The starting design is a 63-residue minibinder that lays two helices against its target, an Hpt domain-containing protein from Sulfuriflexus.

Target: METTTPIYDKDLSLQLAGGKPDLAEQMLGMLLRDLPQLCEQANVAAAANDNEALFRSVHKINGSTRYCGVPALGEAADELELEIKAGSTDITAAIQRLNEEAERLIALKKQ

Starting binder: MKANLSEAERRELERSRRNLREVLRYFDEAYFGNPDASEESIRDFKRFERKVLKYLREIAALL

Co-folded model of the target and the binder:
Amino acid sequence: METTTPIYDKDLSLQLAGGKPDLAEQMLGMLLRDLPQLCEQANVAAAANDNEALFRSVHKINGSTRYCGVPALGEAADELELEIKAGSTDITAAIQRLNEEAERLIALKKQ
Amino acid sequence: MKANLSEAERRELERSRRNLREVLRYFDEAYFGNPDASEESIRDFKRFERKVLKYLREIAALL
Repeated sequence: METTTPIYDKDLSLQLAGGKPDLAEQMLGMLLRDLPQLCEQANVAAAANDNEALFRSVHKINGSTRYCGVPALGEAADELELEIKAGSTDITAAIQRLNEEAERLIALKKQ
Repeated sequence: MKANLSEAERRELERSRRNLREVLRYFDEAYFGNPDASEESIRDFKRFERKVLKYLREIAALL
């Protein structure tokens, strides 16, 4: 299924933050600070076939994105988490998409 | 500051309160329940938590 999912949804971010713009910005800032490390942890865990560590890293990303108005990254994290739970033996495309969406979000907000 | 609330305004504040409580619960588990969380991340979350609690108190005062 093809979708046009935004990298960042400002109105959704505001709604999720209880209507408080400074809180929405703070939550996004916390995500952006942690995201490179979380993605690295997921990549290392996947390379080591450590499914517990992989799940923990991906679950943390998935949960954080649910409250930050970042639907493209959230979809990538949710899809990867579902594949991990299902015991999929080939998660290469899903983890690549997670990394790509994380880089897109960081690049969009780098200024 | 608002002394009286319309029904729509009350529902919006109650929704904000629910959303902020859920955000706080989720991030609390993600950071304070995480043995691998760095001191910097914990400090950032504590500042965030204080802000959320401040807003929750303000909402409670209006409701």

The binder's first helix runs from the target's Gly18 loop toward its Gly63, Ser64 and Tyr67. The second covers target Leu23, Met27 and Met30, with salt bridges on either side. Each round makes swaps in the incumbent, the best design so far. All structures and binding effects here are computed, and would take experiments to confirm.

## Round 1: Arg15 and Val23

With isoleucine in place of Arg15 and alanine in place of Val23, predicted affinity is about the same. On the first helix, Arg15 only grazes target Gln15, and isoleucine finds no lasting partner. Alanine keeps valine's contact with target Tyr67 but no longer reaches Met27. The starting design stays.

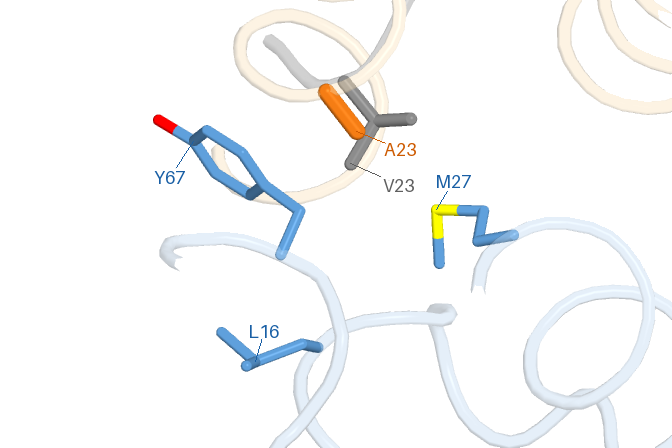
Alanine in place of Val23 near target Met27 and Tyr67, with the old side chain gray, the new one orange and target residues blue. These views use one predicted model apiece and draw its polar contacts as dashes; some don't hold up in repeat predictions, and the text doesn't count them.

## Round 2: Leu20 and Phe45

Serine in place of Leu20 and tryptophan in place of Phe45 send computed binding far down. Leu20 rests against target Ala17 and Gly18, and Phe45 against target Met30. The variant has no reliable placement, so lost hydrophobic cover and added bulk are only possible causes.

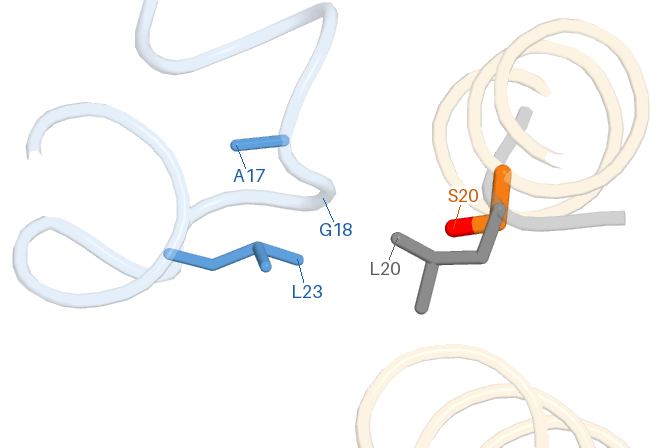
Serine in place of Leu20, beside target Ala17, Gly18 and Leu23.

## Round 3: Ser16, Phe27 and Asp44

Threonine in place of Ser16, tyrosine in place of Phe27 and lysine in place of Asp44 score below the incumbent. The original residues meet the target's Gly18 backbone, Met30 and Arg33, respectively. Lysine would turn a salt bridge with that arginine into repulsion, though the new pose is uncertain and no swap is isolated.

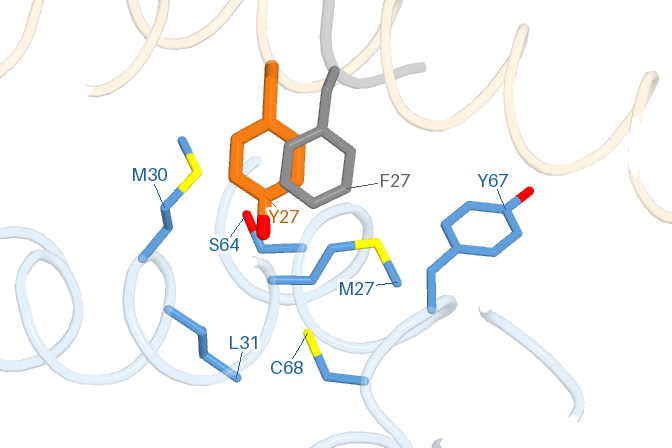
Tyrosine in place of Phe27, among target Met27, Met30, Ser64 and Tyr67.

## Round 4: Ser16, Lys51 and Tyr55

With threonine in place of Ser16, leucine in place of Lys51 and phenylalanine in place of Tyr55, predicted affinity is much lower. On the second helix, Lys51 forms a salt bridge and Tyr55 a hydrogen bond with target Asp22. Neither replacement can make those bonds, but without a dependable pose the cause stays open.

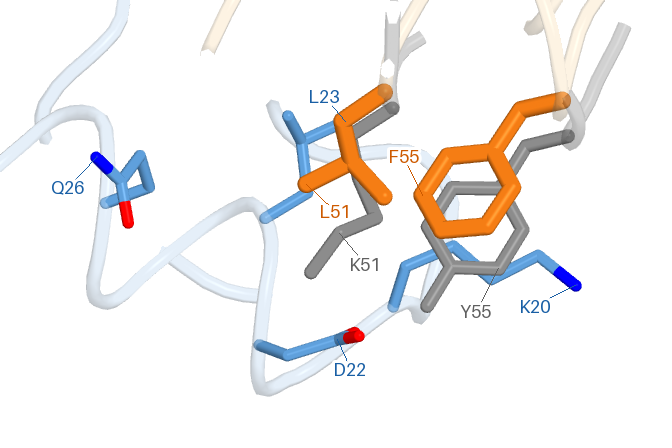
Phenylalanine in place of Tyr55 and leucine in place of Lys51, near target Lys20, Asp22 and Leu23.

## Round 5: Arg15, Asp44 and Lys51

This round puts asparagine in place of Arg15, lysine in place of Asp44 and threonine in place of Lys51, and computed binding goes down. The swaps remove the partners of target Arg33 and Asp22, and the binder's position becomes unclear. Both variants with Lys44 fall short, which suggests that a positive charge is unwelcome there.

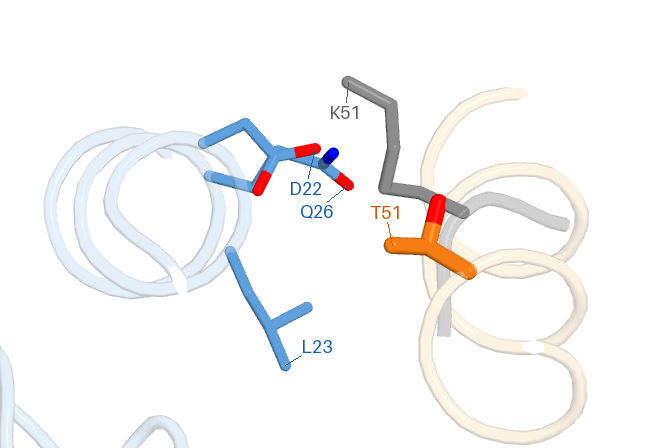
Threonine in place of Lys51, near target Asp22, Leu23 and Gln26.

## Round 6: Asn34 and Tyr55

A variant with phenylalanine in place of Asn34 and tryptophan in place of Tyr55 scores far below the incumbent. Asn34, in the binder's loop, hardly reaches target Lys60, whereas Tyr55 nestles against target Lys20, Asp22 and Leu23. The larger ring may fit poorly, although no trustworthy pose confirms this.

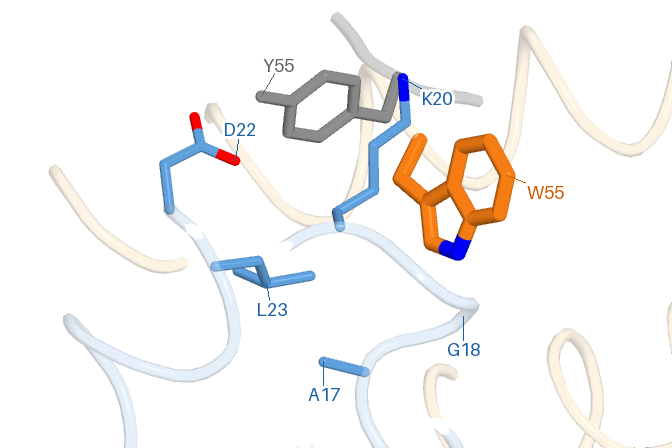
Tryptophan in place of Tyr55, by target Gly18, Lys20, Asp22 and Leu23.

## Round 7: Arg15 and Leu20

Threonine in place of Arg15 and valine in place of Leu20 leave predicted affinity far lower. The new contacts are unresolved. Since position 15 has already tolerated one change, suspicion falls on valine, which is shorter than leucine, less suited to a helix and may miss target Ala17 and Gly18.

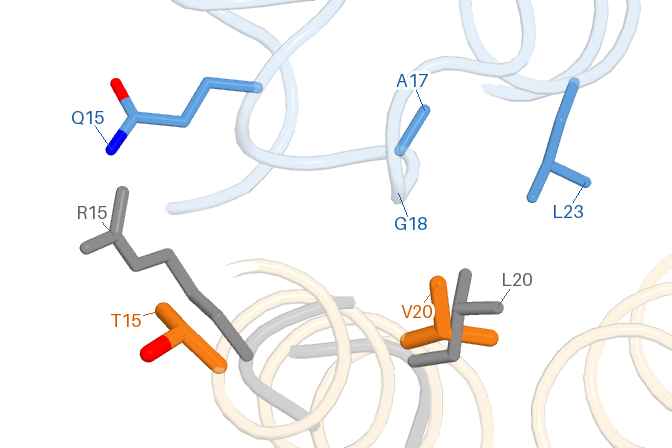
Valine in place of Leu20 and threonine in place of Arg15, near target Gln15, Ala17 and Gly18.

## Round 8: Phe45 and Tyr55

With tryptophan in place of Phe45 and methionine in place of Tyr55, computed binding goes down sharply. Both the ring on target Met30 and the ring by target Lys20 change, and no convincing pose emerges. These sites may need a particular shape as well as hydrophobic character.

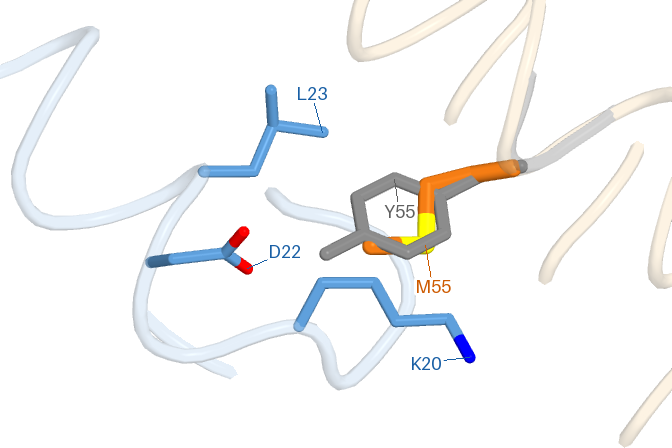
Methionine in place of Tyr55, overlaid on the incumbent's pose near target Lys20, Asp22 and Leu23.

## Round 9: Val23, Phe48 and Tyr55

Isoleucine in place of Val23, arginine in place of Phe48 and glutamate in place of Tyr55 score far below the incumbent. Phe48 sits centrally, touching target Leu23, Gln26, Met27 and Met30. Burying a charge in this largely oily patch is probably costly, but the variant cannot be placed reliably, and the other swaps may contribute.

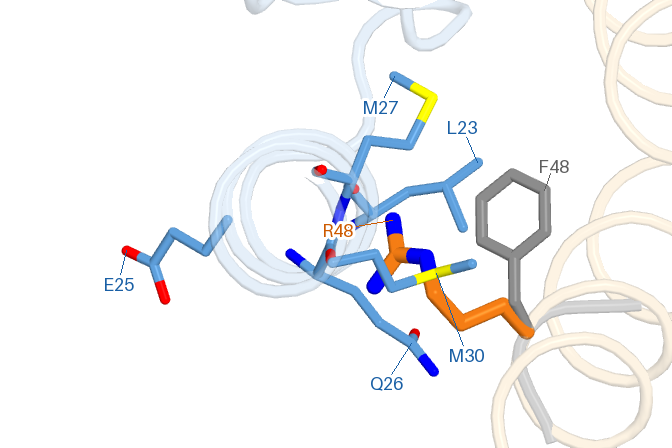
Arginine in place of Phe48, overlaid on the incumbent's pose among target Leu23, Gln26, Met27 and Met30.

## Round 10: Val23, Tyr26 and Lys51

With alanine in place of Val23, histidine in place of Tyr26 and aspartate in place of Lys51, predicted affinity is much higher. All three swaps enter the new incumbent.

Tyr26 hydrogen-bonds to the backbone of target Gly63 and Ser64. The smaller histidine lies against both and target Tyr67, and bonds to the serine's side chain as well as its backbone. Its ring nitrogens plausibly suit this shallow, polar spot. Asp51 gives up lysine's salt bridge to target Asp22 and contact with Leu23 for a hydrogen bond to target Gln26, which also bonds to the binder's Phe48 backbone. Ala23 still touches target Tyr67.

Elsewhere, binder Leu20 gains target Leu23, while binder Tyr55 loses its hydrogen bond to target Asp22. Bonds to that aspartate therefore look dispensable, though no single swap can claim the gain.

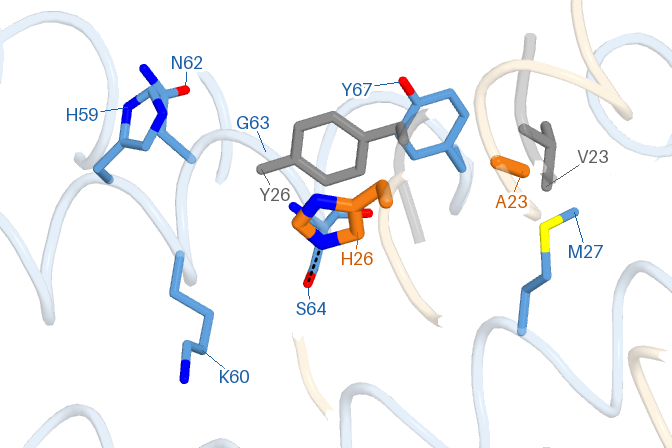
Histidine in place of Tyr26 and alanine in place of Val23, near target Met27, Gly63, Ser64 and Tyr67.

## Round 11: His26 and Phe45

Asparagine in place of His26 and glutamate in place of Phe45 drive computed binding far down. The pose is uncertain. Asparagine lacks the ring that lies along target Gly63, Ser64 and Tyr67, and glutamate would offer a charge to the target's nonpolar Met30. Either could be responsible.

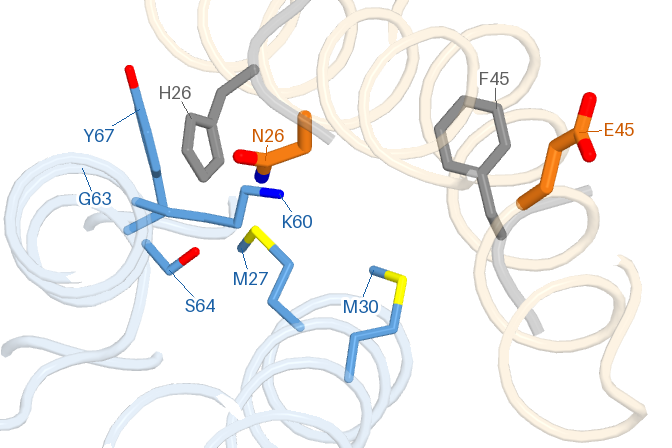
Asparagine in place of His26 and glutamate in place of Phe45, overlaid on the incumbent's pose near target Met30, Ser64 and Tyr67.

## Round 12: Glu22, Glu40 and Ser41

Isoleucine in place of Glu22, tryptophan in place of Glu40 and tyrosine in place of Ser41 score about level with the incumbent, which stays. Position 22 still touches target Tyr67. Tryptophan trades a salt bridge for packing against target Arg33, and tyrosine reaches target Met30 and Asp34, where serine offers little. Losses elsewhere, including His26's bond to the target's Ser64 backbone, may offset this added contact.

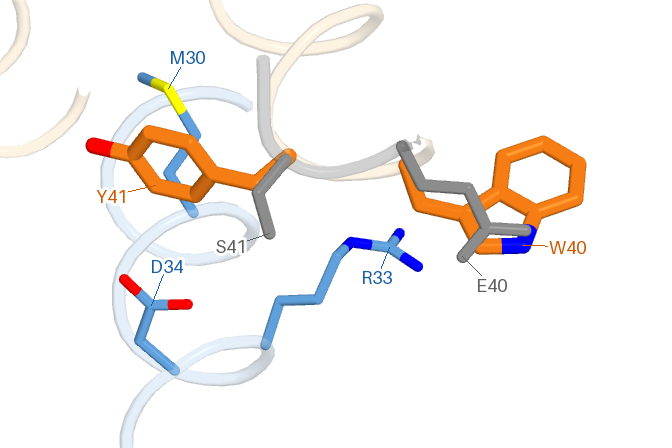
Tyrosine in place of Ser41 and tryptophan in place of Glu40, by target Met30, Arg33 and Asp34.

## Round 13: Glu22 and Arg47

This round puts arginine in place of Glu22 and lysine in place of Arg47, and computed binding goes up. Both swaps are kept. Arg22 leans on target Tyr67, as the glutamate does, while Lys47 settles against target Gln26, which Arg47 only brushes. That closer fit may help, as may a positive charge beside the aromatic ring.

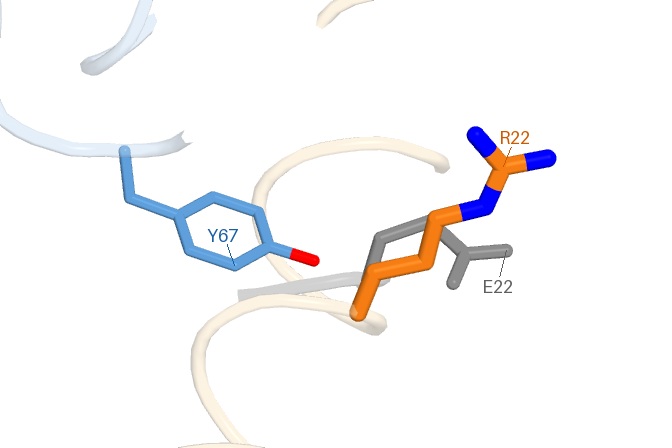
Arginine in place of Glu22, beside target Tyr67.

## Round 14: Ser16 and Ser38

With histidine in place of Ser16 and tryptophan in place of Ser38, predicted affinity is far lower. Ser16 now just skims target Gly18, and Ser38, in the binder's loop, has no regular partner. Histidine might crowd the target's loop, but these sparse contacts and an unresolved pose leave the drop unexplained.

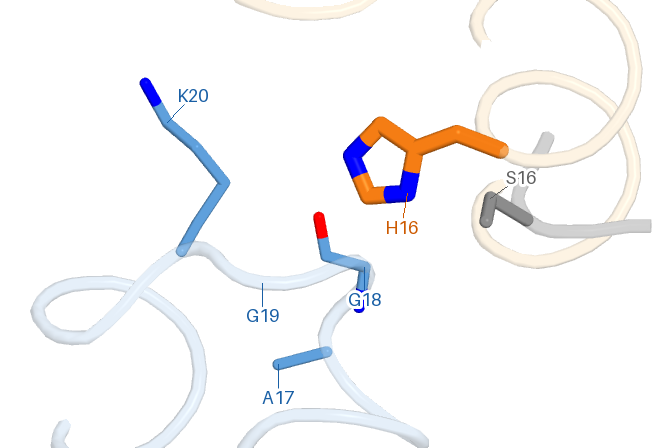
Histidine in place of Ser16, near target Ala17, Gly18, Gly19 and Lys20.

## Round 15: Ala23 and Asp36

A variant with tyrosine in place of Ala23 and methionine in place of Asp36 scores far below the incumbent. Tyrosine touches target Met27 and Met30 as well as Tyr67, while methionine gives loop position 36 faint contact with target Gln37 and Gln41. However, binder Arg22 and Lys47 lose their packing. The large ring may wedge its neighbors away from the target.

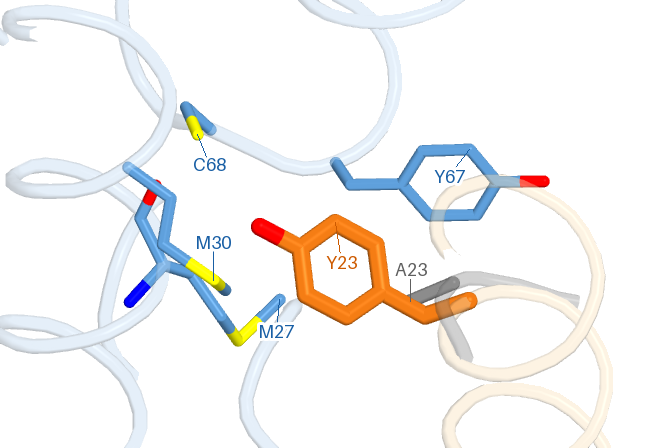
Tyrosine in place of Ala23, among target Met27, Met30 and Tyr67.

## Round 16: Asn19 and Glu40

Serine in place of Asn19 and isoleucine in place of Glu40 bring computed binding down. The shorter serine loses asparagine's hydrogen bond to the target's Leu16 backbone. Isoleucine still touches target Arg33 but cannot pair with its charge. New contacts at target Gly18 apparently fail to cover these losses and others, including binder Phe45's hold on target Met30.

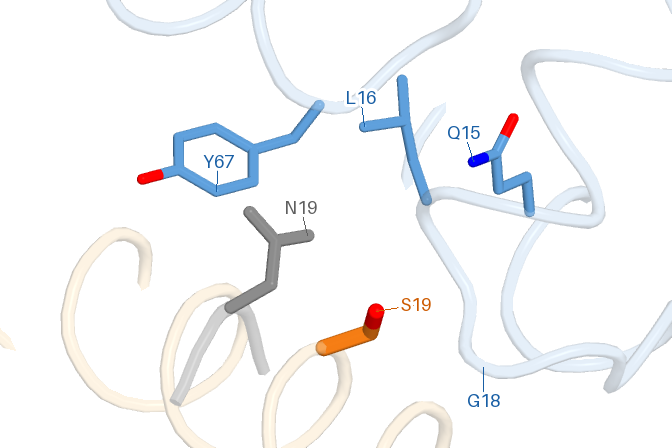
Serine in place of Asn19, near target Gln15, Leu16 and Gly18.

## Round 17: Ala30 and Asn34

With leucine in place of Ala30 and aspartate in place of Asn34, predicted affinity is higher, and both swaps are kept. Ala30 makes no stable contact, but leucine reaches from the first helix to target Lys60, plausibly along its hydrocarbon stem. Binder position 34 has no steady partner before or after, though its new charge could still contribute.

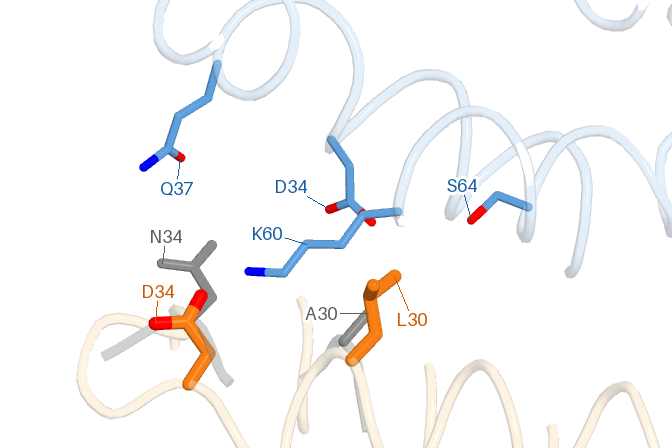
Leucine in place of Ala30 and aspartate in place of Asn34, near target Asp34, Gln37, Lys60 and Ser64.

## What the target wants

The best design scores far above the start, carrying Arg22, Ala23, His26, Leu30, Asp34, Lys47 and Asp51.

Final binder: MKANLSEAERRELERSRRNLRRALRHFDELYFGDPDASEESIRDFKKFERDVLKYLREIAALL

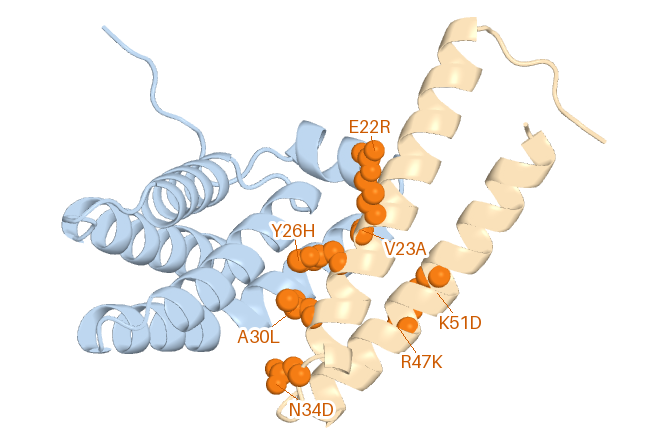
The final complex, with the target pale blue, the binder pale orange and side chains changed from the start as orange spheres.

The predictions favor a hydrophobic core, with binder Leu20, Phe27, Phe45, Phe48 and Val52 covering target Ala17, Leu23, Met27 and Met30, and binder Tyr55 against the target's Gly18 loop. Around target Ser64 and Tyr67, they favor a compact hydrogen-bonding ring at binder position 26, a small residue at 23 and arginine at 22, with leucine at 30 reaching target Lys60.

At the rim, the favored side chains are polar. Binder Asn19 bonds to the target's Leu16 backbone, binder Tyr31 to target Asp34, and binder Glu40 and Asp44 to target Arg33, while binder Lys47 and Asp51 meet target Gln26.

Because the swaps come in groups, each preference is an inference. With that caveat, the predictions favor keeping Tyr55 and avoiding a shorter side chain at binder position 20, a large ring at 23, a positive charge at 44, extra bulk at 45, or charged residues at 45 and 48.